User: The target is a 50S ribosomal protein L7ae-like protein from Clostridia.

Target sequence: MLFYNSLQRRVLMKLEELAKVQITVGTKSLMRRLNADEVQEVFLADDADLYLKQKVTTLCDERNVPVNKVRSMQELGQACGVKVDTAAVGVLK

Starting nanobody: EVQLLESGGGLVQPGGSLRLSCAASGRTFNIVAMAWFRQAPGKERELVSEIYAIGTINYADSVKGRFTISRDNSKNTLYLQMNSLKPEDTAVYYCNAERRSGSGLEDYWGQGTLVTVSS

Predicted structure:
Amino acid sequence: MLFYNSLQRRVLMKLEELAKVQITVGTKSLMRRLNADEVQEVFLADDADLYLKQKVTTLCDERNVPVNKVRSMQELGQACGVKVDTAAVGVLK
Amino acid sequence: EVQLLESGGGLVQPGGSLRLSCAASGRTFNIVAMAWFRQAPGKERELVSEIYAIGTINYADSVKGRFTISRDNSKNTLYLQMNSLKPEDTAVYYCNAERRSGSGLEDYWGQGTLVTVSS
């Protein structure tokens, strides 16, 4: 079951690959770019605010954008090269 | 801007060891990845090893088990411990850093340090 579902999704990027791509950081910018069809994948921290996570996930589902979950905001911020805890990141097309 | 300064190159016999260092200075807080590349005479520059800010490490197949990359964040210094050196490892070794700048990335290179492995 789980393996079959994985084969039907687009290949998710590894977290370290954020070091090699263009990104947008922050929920407001991310939501705008998702609505503009400019986002190919979203990274979302599991320890982010629940309302924020639901909002991002809902829009990604509507737009068929894969969501890659990351254990913590600290880890996501570090992967992006920013000095602050980061709830959500969009990989730009 | 970021400046990268390599050191530790030299002449060594096959089977010997060297430790390369790369000191990073400038705007280093946004570095997302650092790497060692090498270029042998007449060949293209190739990736040897890389280390990401999140700790992930990769090695070229030709150096796995012999080379070890590490980073001391308190000193902003990247290292490459090279053991069991072979003549094929002879090259100029370059330090590379990727820095986050807005949505994009900036690529920085050192000037290189020569490693010669010869009898």
């Amino acid at each position: 079951m789980l393996f079959y579902n994985s084969l039907q999704r687009r290949v998710l990027m590894k977290l370290e690959e954020l070091a090699k791509v263009q990104i947008t950081v922050g929920t407001k910018s991310l939501m705008r770019r998702l609505n503009a069809d400019e986002v190919q994948e979203v990274f979302l921290a599991d320890d982010a605010d629940l309302y924020l996570k639901q909002k991002v996930t809902t829009l990604c589902d509507e737009r068929n954008v894969p969501v890659n979950k990351v254990r913590s905001m600290q880890e996501l911020g570090q992967a992006c090269g920013v000095k602050v805890d980061t709830a959500a990141v969009g990989v730009l097309k | 801007e970021v400046q990268l300064l390599e050191s530790g190159g030299g002449l060594v016999q096959p089977g010997g060891s060297l430790r390369l260092s790369c000191a990073a200075s400038g705007r280093t807080f946004n570095i997302v990845a650092m790497a060692w590349f090498r270029q042998a005479p007449g060949k293209e520059r190739e990736l040897v090893s890389e280390i990401y800010a999140i700790g992930t490490i990769n090695y070229a197949d030709s150096v796995k088990g012999r080379f070890t990359i590490s980073r001391d964040n308190s000193k902003n210094t990247l290292y490459l411990q090279m053991n069991s050196l072979k003549p094929e490892d002879t090259a100029v070794y370059y330090c590379n850093a990727e820095r986050r700048s807005g949505s994009g990335l900036e690529d920085y290179w050192g000037q290189g340090t020569l490693v010669t492995v010869s009898s």

Advisor: All structures and binding outcomes here are computational predictions, not assay results.

User: Numbering each chain sequentially, what's the binding outcome of T56A in the nanobody?

Advisor: No meaningful shift is predicted. Thr56, in CDR2, rests against the target's Glu16, and alanine keeps that contact, so threonine's hydroxyl and methyl seem to offer little net benefit. The starting nanobody remains the working design.

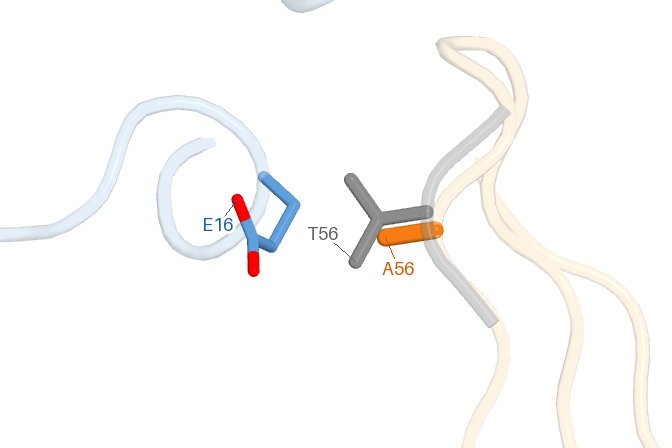
T56A beside target Glu16, with the old side chain gray, the new one orange and target residues blue. Dashes in these pictures mark polar contacts in a single prediction; the text counts only contacts that most of the models share.

User: Tell me what T56V does to affinity for the target.

Advisor: It raises predicted affinity, and Val56 enters the working design. Valine meets the same target Glu16, with a methyl where threonine has its hydroxyl. The contacts don't explain the gain, though a branched, wholly nonpolar side chain may sit better against the glutamate's carbon chain.

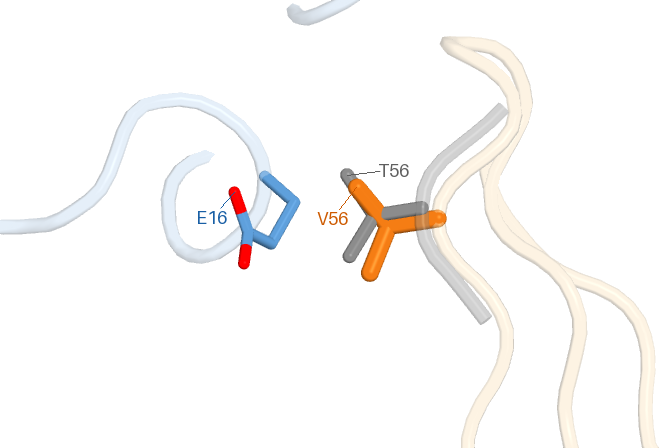
T56V next to target Glu16.

User: Could you let me know whether V32L tends to improve or spoil binding?

Advisor: It tends to spoil predicted binding, and badly. Val32, in CDR1, touches the target's Ala19, whereas the leucine variant cannot be placed reliably. There is probably too little room against this helix for a longer side chain.

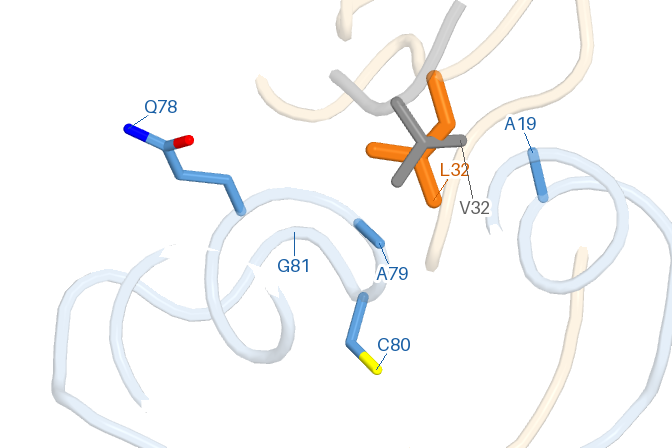
V32L with target Ala19, Ala79 and Cys80.

User: What's the binding outcome of S103T?

Advisor: No meaningful shift in the predictions, so serine stays. Ser103, in CDR3, forms a backbone-to-backbone hydrogen bond with Ile23 on a target strand. Threonine preserves it and adds contact with target Ile23 and Leu92, to no evident advantage.

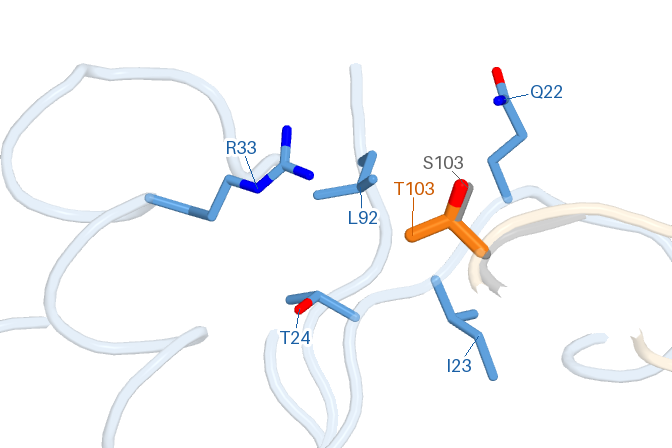
S103T near target Gln22, Ile23 and Leu92.

User: Tell me what Y52K does to affinity.

Advisor: It lowers computed affinity sharply. Tyr52, in CDR2, lies across the target's Glu16, Ala19 and Lys20 and hydrogen-bonds to that lysine. With the replacement, no dependable binding arrangement emerges. A flexible lysine probably cannot stand in for the broad ring, and its charge may repel target Lys20.

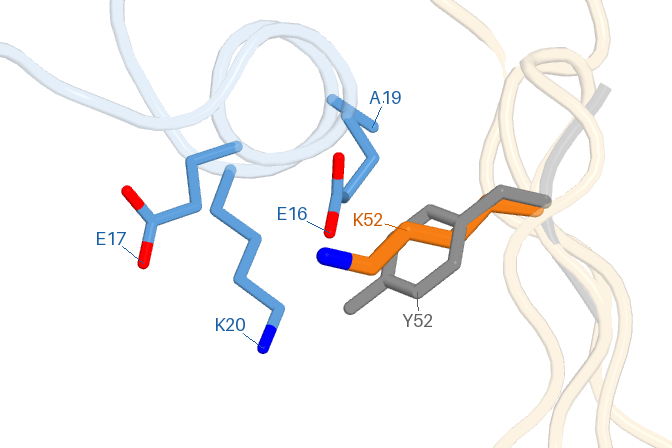
Y52K laid onto the earlier design's pose, with target Glu16, Ala19 and Lys20.

User: Does I54F tend to improve or spoil binding?

Advisor: It is predicted to spoil it severely. Ile54, in CDR2, spans two target helices, touching Leu15 and Glu16 on one and Gln78 and Ala79 on the other. The variant's placement is uncertain, which suggests that a rigid ring is too bulky for this spot.

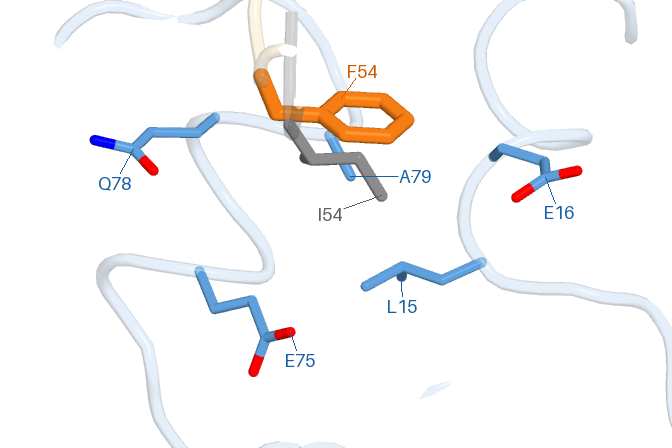
I54F among target Leu15, Glu16, Gln78 and Ala79.

User: What's the binding outcome of V32T?

Advisor: A predicted reduction, though milder than with leucine. Valine's contact with target Ala19 gives way to an unreliable model of the complex. Threonine is nearly the same shape, so the likely cost is putting a hydroxyl in a nonpolar contact. Both size and polarity seem to matter here.

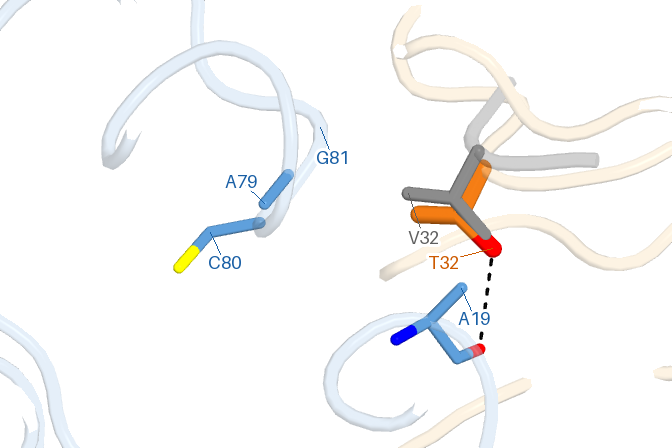
V32T with target Ala19, Ala79 and Cys80.

User: Tell me what I54M does to affinity.

Advisor: It greatly lowers expected affinity. Isoleucine contacts both target helices, but the methionine variant has no trustworthy fit. Since methionine and phenylalanine are both hydrophobic, the site appears to select for isoleucine's compact, branched shape as well.

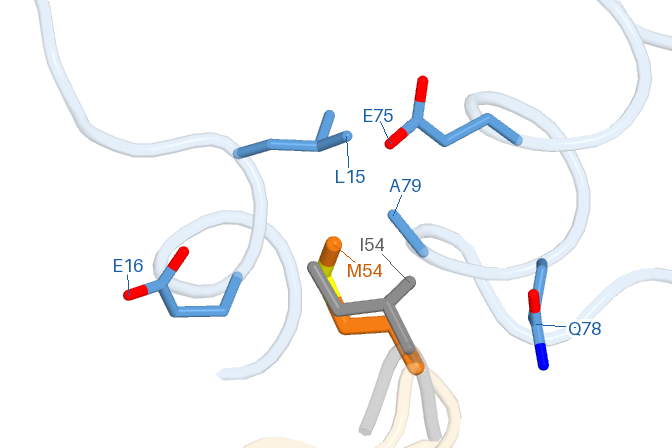
I54M among target Leu15, Glu16, Gln78 and Ala79.

User: Could you say whether S103D tends to improve or spoil binding?

Advisor: It tends to spoil modelled binding. The complex becomes too uncertain to tell whether the backbone bond to target Ile23 survives. Neutral serine and threonine are both accepted, so aspartate's charge may be unwelcome beside the target's nonpolar Ile23 and Leu92.

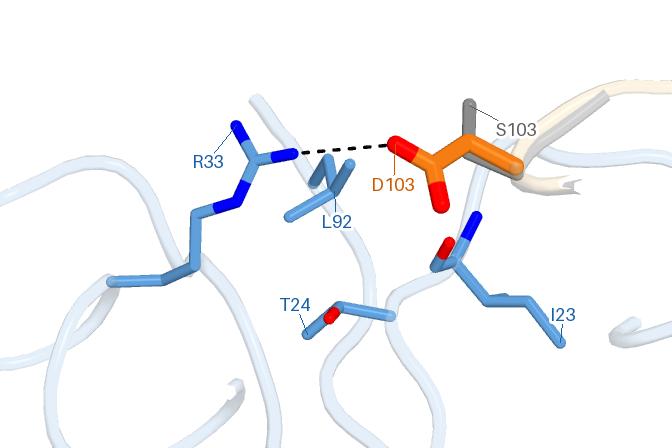
S103D near target Ile23, Arg33 and Leu92.

User: What's the binding outcome of Y52L?

Advisor: A large computed reduction. Tyrosine covers target Glu16, Ala19 and Lys20, while leucine leaves the nanobody without a convincing position. Leucine is uncharged, so repulsion alone cannot account for both losses at this position. The missing flat ring is the more plausible shared cause.

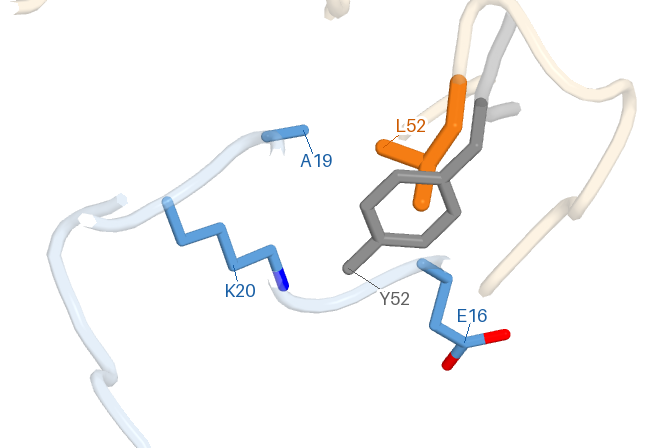
Y52L beside target Glu16, Ala19 and Lys20.

User: Tell me what R100Q does to affinity.

Advisor: It lowers predicted affinity steeply. Arg100, in CDR3, hydrogen-bonds to the target backbone at Leu18, Val21 and Cys80, around the ends of two helices, and leans on Ile23 and Cys80. No reliable complex is found with glutamine, which probably lacks the reach, charge and spread of hydrogen-bond donors to tie these segments together.

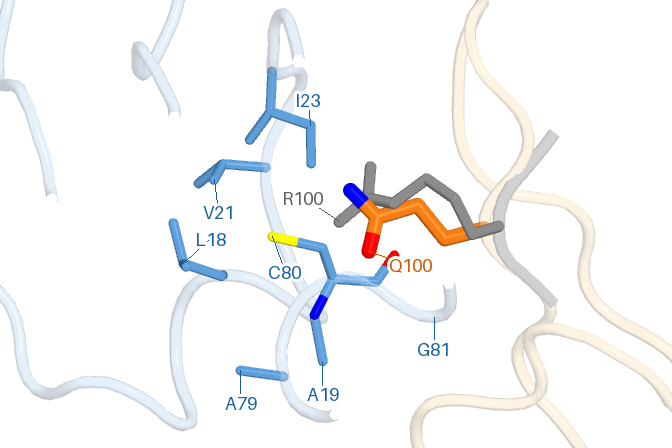
R100Q laid onto the earlier design's pose, with target Leu18, Val21, Ile23 and Cys80.

User: Does Y52F tend to improve or spoil binding?

Advisor: It tends to improve predicted binding, so Phe52 joins Val56 in the working design. The ring still covers target Glu16, Ala19 and Lys20, although the hydrogen bond to Lys20 is gone. This supports the ring as the essential feature. Tyrosine's hydroxyl may cost more to strip of water than its bond repays.

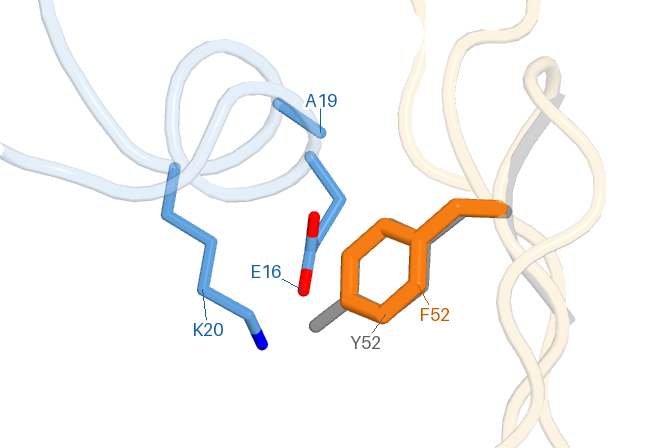
Y52F beside target Glu16, Ala19 and Lys20.

User: What's the binding outcome of R100N?

Advisor: A large predicted reduction. In the working design, arginine bonds to the backbone of target Leu18, Val21 and Cys80 and touches Ile23, Cys80 and Gly81. The asparagine variant cannot be positioned with confidence. As with glutamine, a shorter, neutral amide seems unable to rebuild that network.

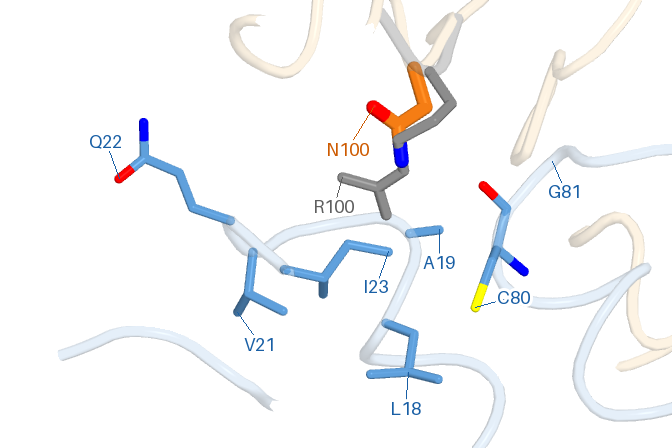
R100N laid onto the earlier design's pose, with target Leu18, Val21 and Cys80.

User: Tell me what F29D does to affinity.

Advisor: It leaves computed affinity about unchanged, and Phe29 stays. This CDR1 position touches Lys83 in a target loop with either side chain, and the nanobody's Leu105 picks up a contact with target Val21. Despite the opposite charges, no salt bridge appears between the aspartate and Lys83.

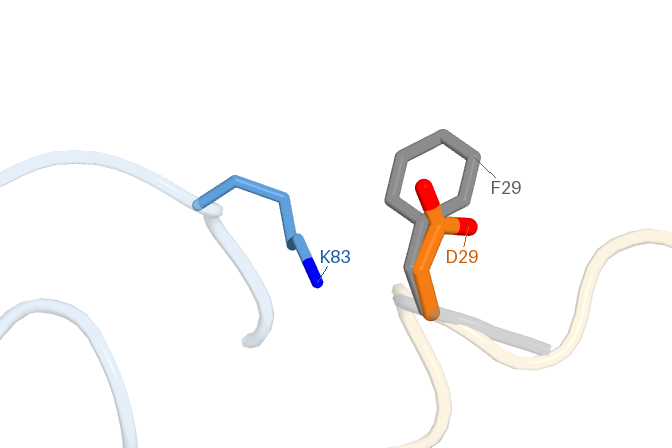
F29D next to target Lys83.

User: Could you let me know whether E98R tends to improve or spoil binding?

Advisor: It is expected to improve it, and Arg98 is carried forward with Phe52 and Val56. Glu98, in CDR3, only grazes target Ala19, whereas arginine hydrogen-bonds to its backbone. A long, positive donor plausibly suits the carbonyls exposed at this helix end.

Elsewhere, the nanobody's Asn30 trades its hydrogen bond to the backbone of target Gly81 for simple contact, and its Glu50 loses a salt bridge to target Lys20. The variant comes out ahead despite both losses.

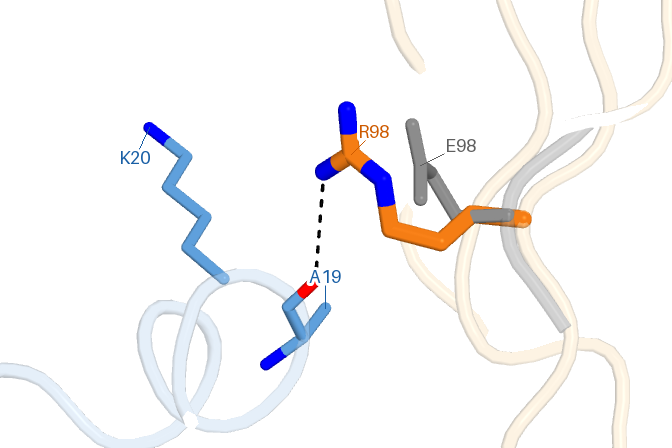
E98R beside target Ala19 and Lys20.

User: What's the binding outcome of S103T in this working design?

Advisor: No meaningful predicted shift, so serine is retained. Threonine again keeps the backbone bond to target Ile23 and adds contact with Ile23 and Leu92. The salt bridge from nanobody Glu50 to target Lys20 also returns, which suggests that it contributes little.

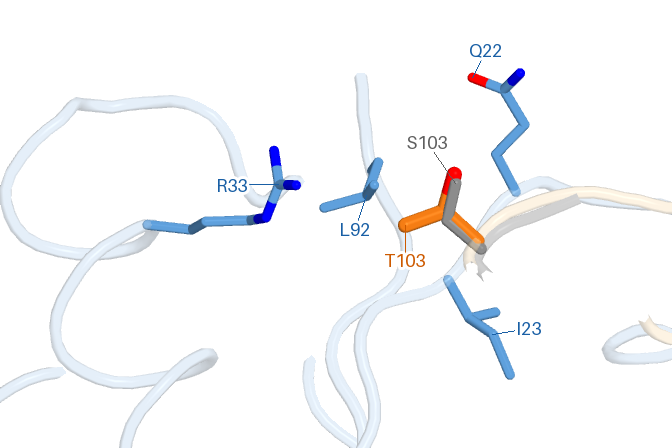
S103T near target Ile23, Arg33 and Leu92.

User: Tell me what F29D does to affinity with Arg98 present.

Advisor: It leaves modelled affinity essentially unchanged and is not adopted. Aspartate touches target Lys83, as phenylalanine does. Such different side chains faring alike in two backgrounds suggests a tolerant position.

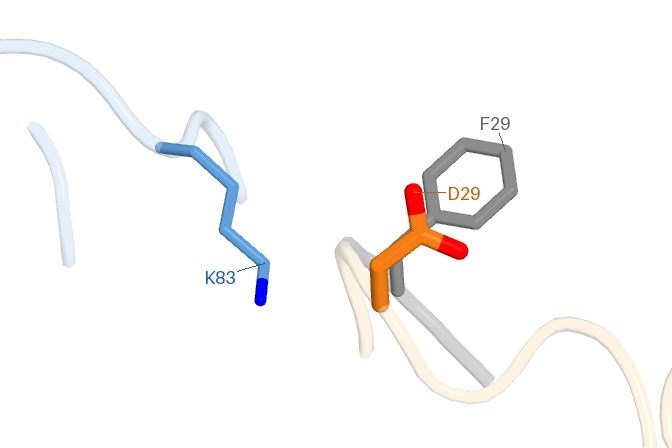
F29D beside target Lys83.

User: Which design is best overall?

Advisor: The one carrying Y52F/T56V/E98R. It is predicted to bind far better than the starting nanobody, and its interface is modelled with confidence.

Final sequence: EVQLLESGGGLVQPGGSLRLSCAASGRTFNIVAMAWFRQAPGKERELVSEIFAIGVINYADSVKGRFTISRDNSKNTLYLQMNSLKPEDTAVYYCNARRRSGSGLEDYWGQGTLVTVSS

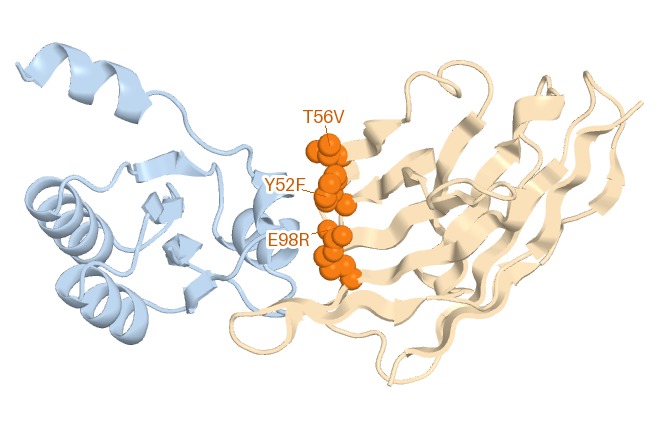
The whole final complex, with the target pale blue, the nanobody pale orange and the Y52F/T56V/E98R side chains as orange spheres.

User: What does this target want from a binder?

Advisor: The predictions favor closely fitted nonpolar side chains against its helices. On the nanobody, that means an aromatic ring at 52, preferably phenylalanine, over target Glu16, Ala19 and Lys20. It also means isoleucine at 54 spanning the two helices, valine at 32 against target Ala19 and Cys80, and valine at 56 beside target Glu16.

They also favor hydrogen bonds from CDR3 to the target's backbone: Arg100 to Leu18, Val21 and Cys80, Arg98 to Ala19, and the main chain of serine or threonine at 103 to Ile23. Nanobody position 29 accepts either phenylalanine or aspartate.

They disfavor losing the ring at 52, shortening Arg100 to an amide, putting phenylalanine or methionine at 54, adding bulk or polarity at 32, and placing a negative charge at 103. Extra contacts alone do not ensure better predicted binding.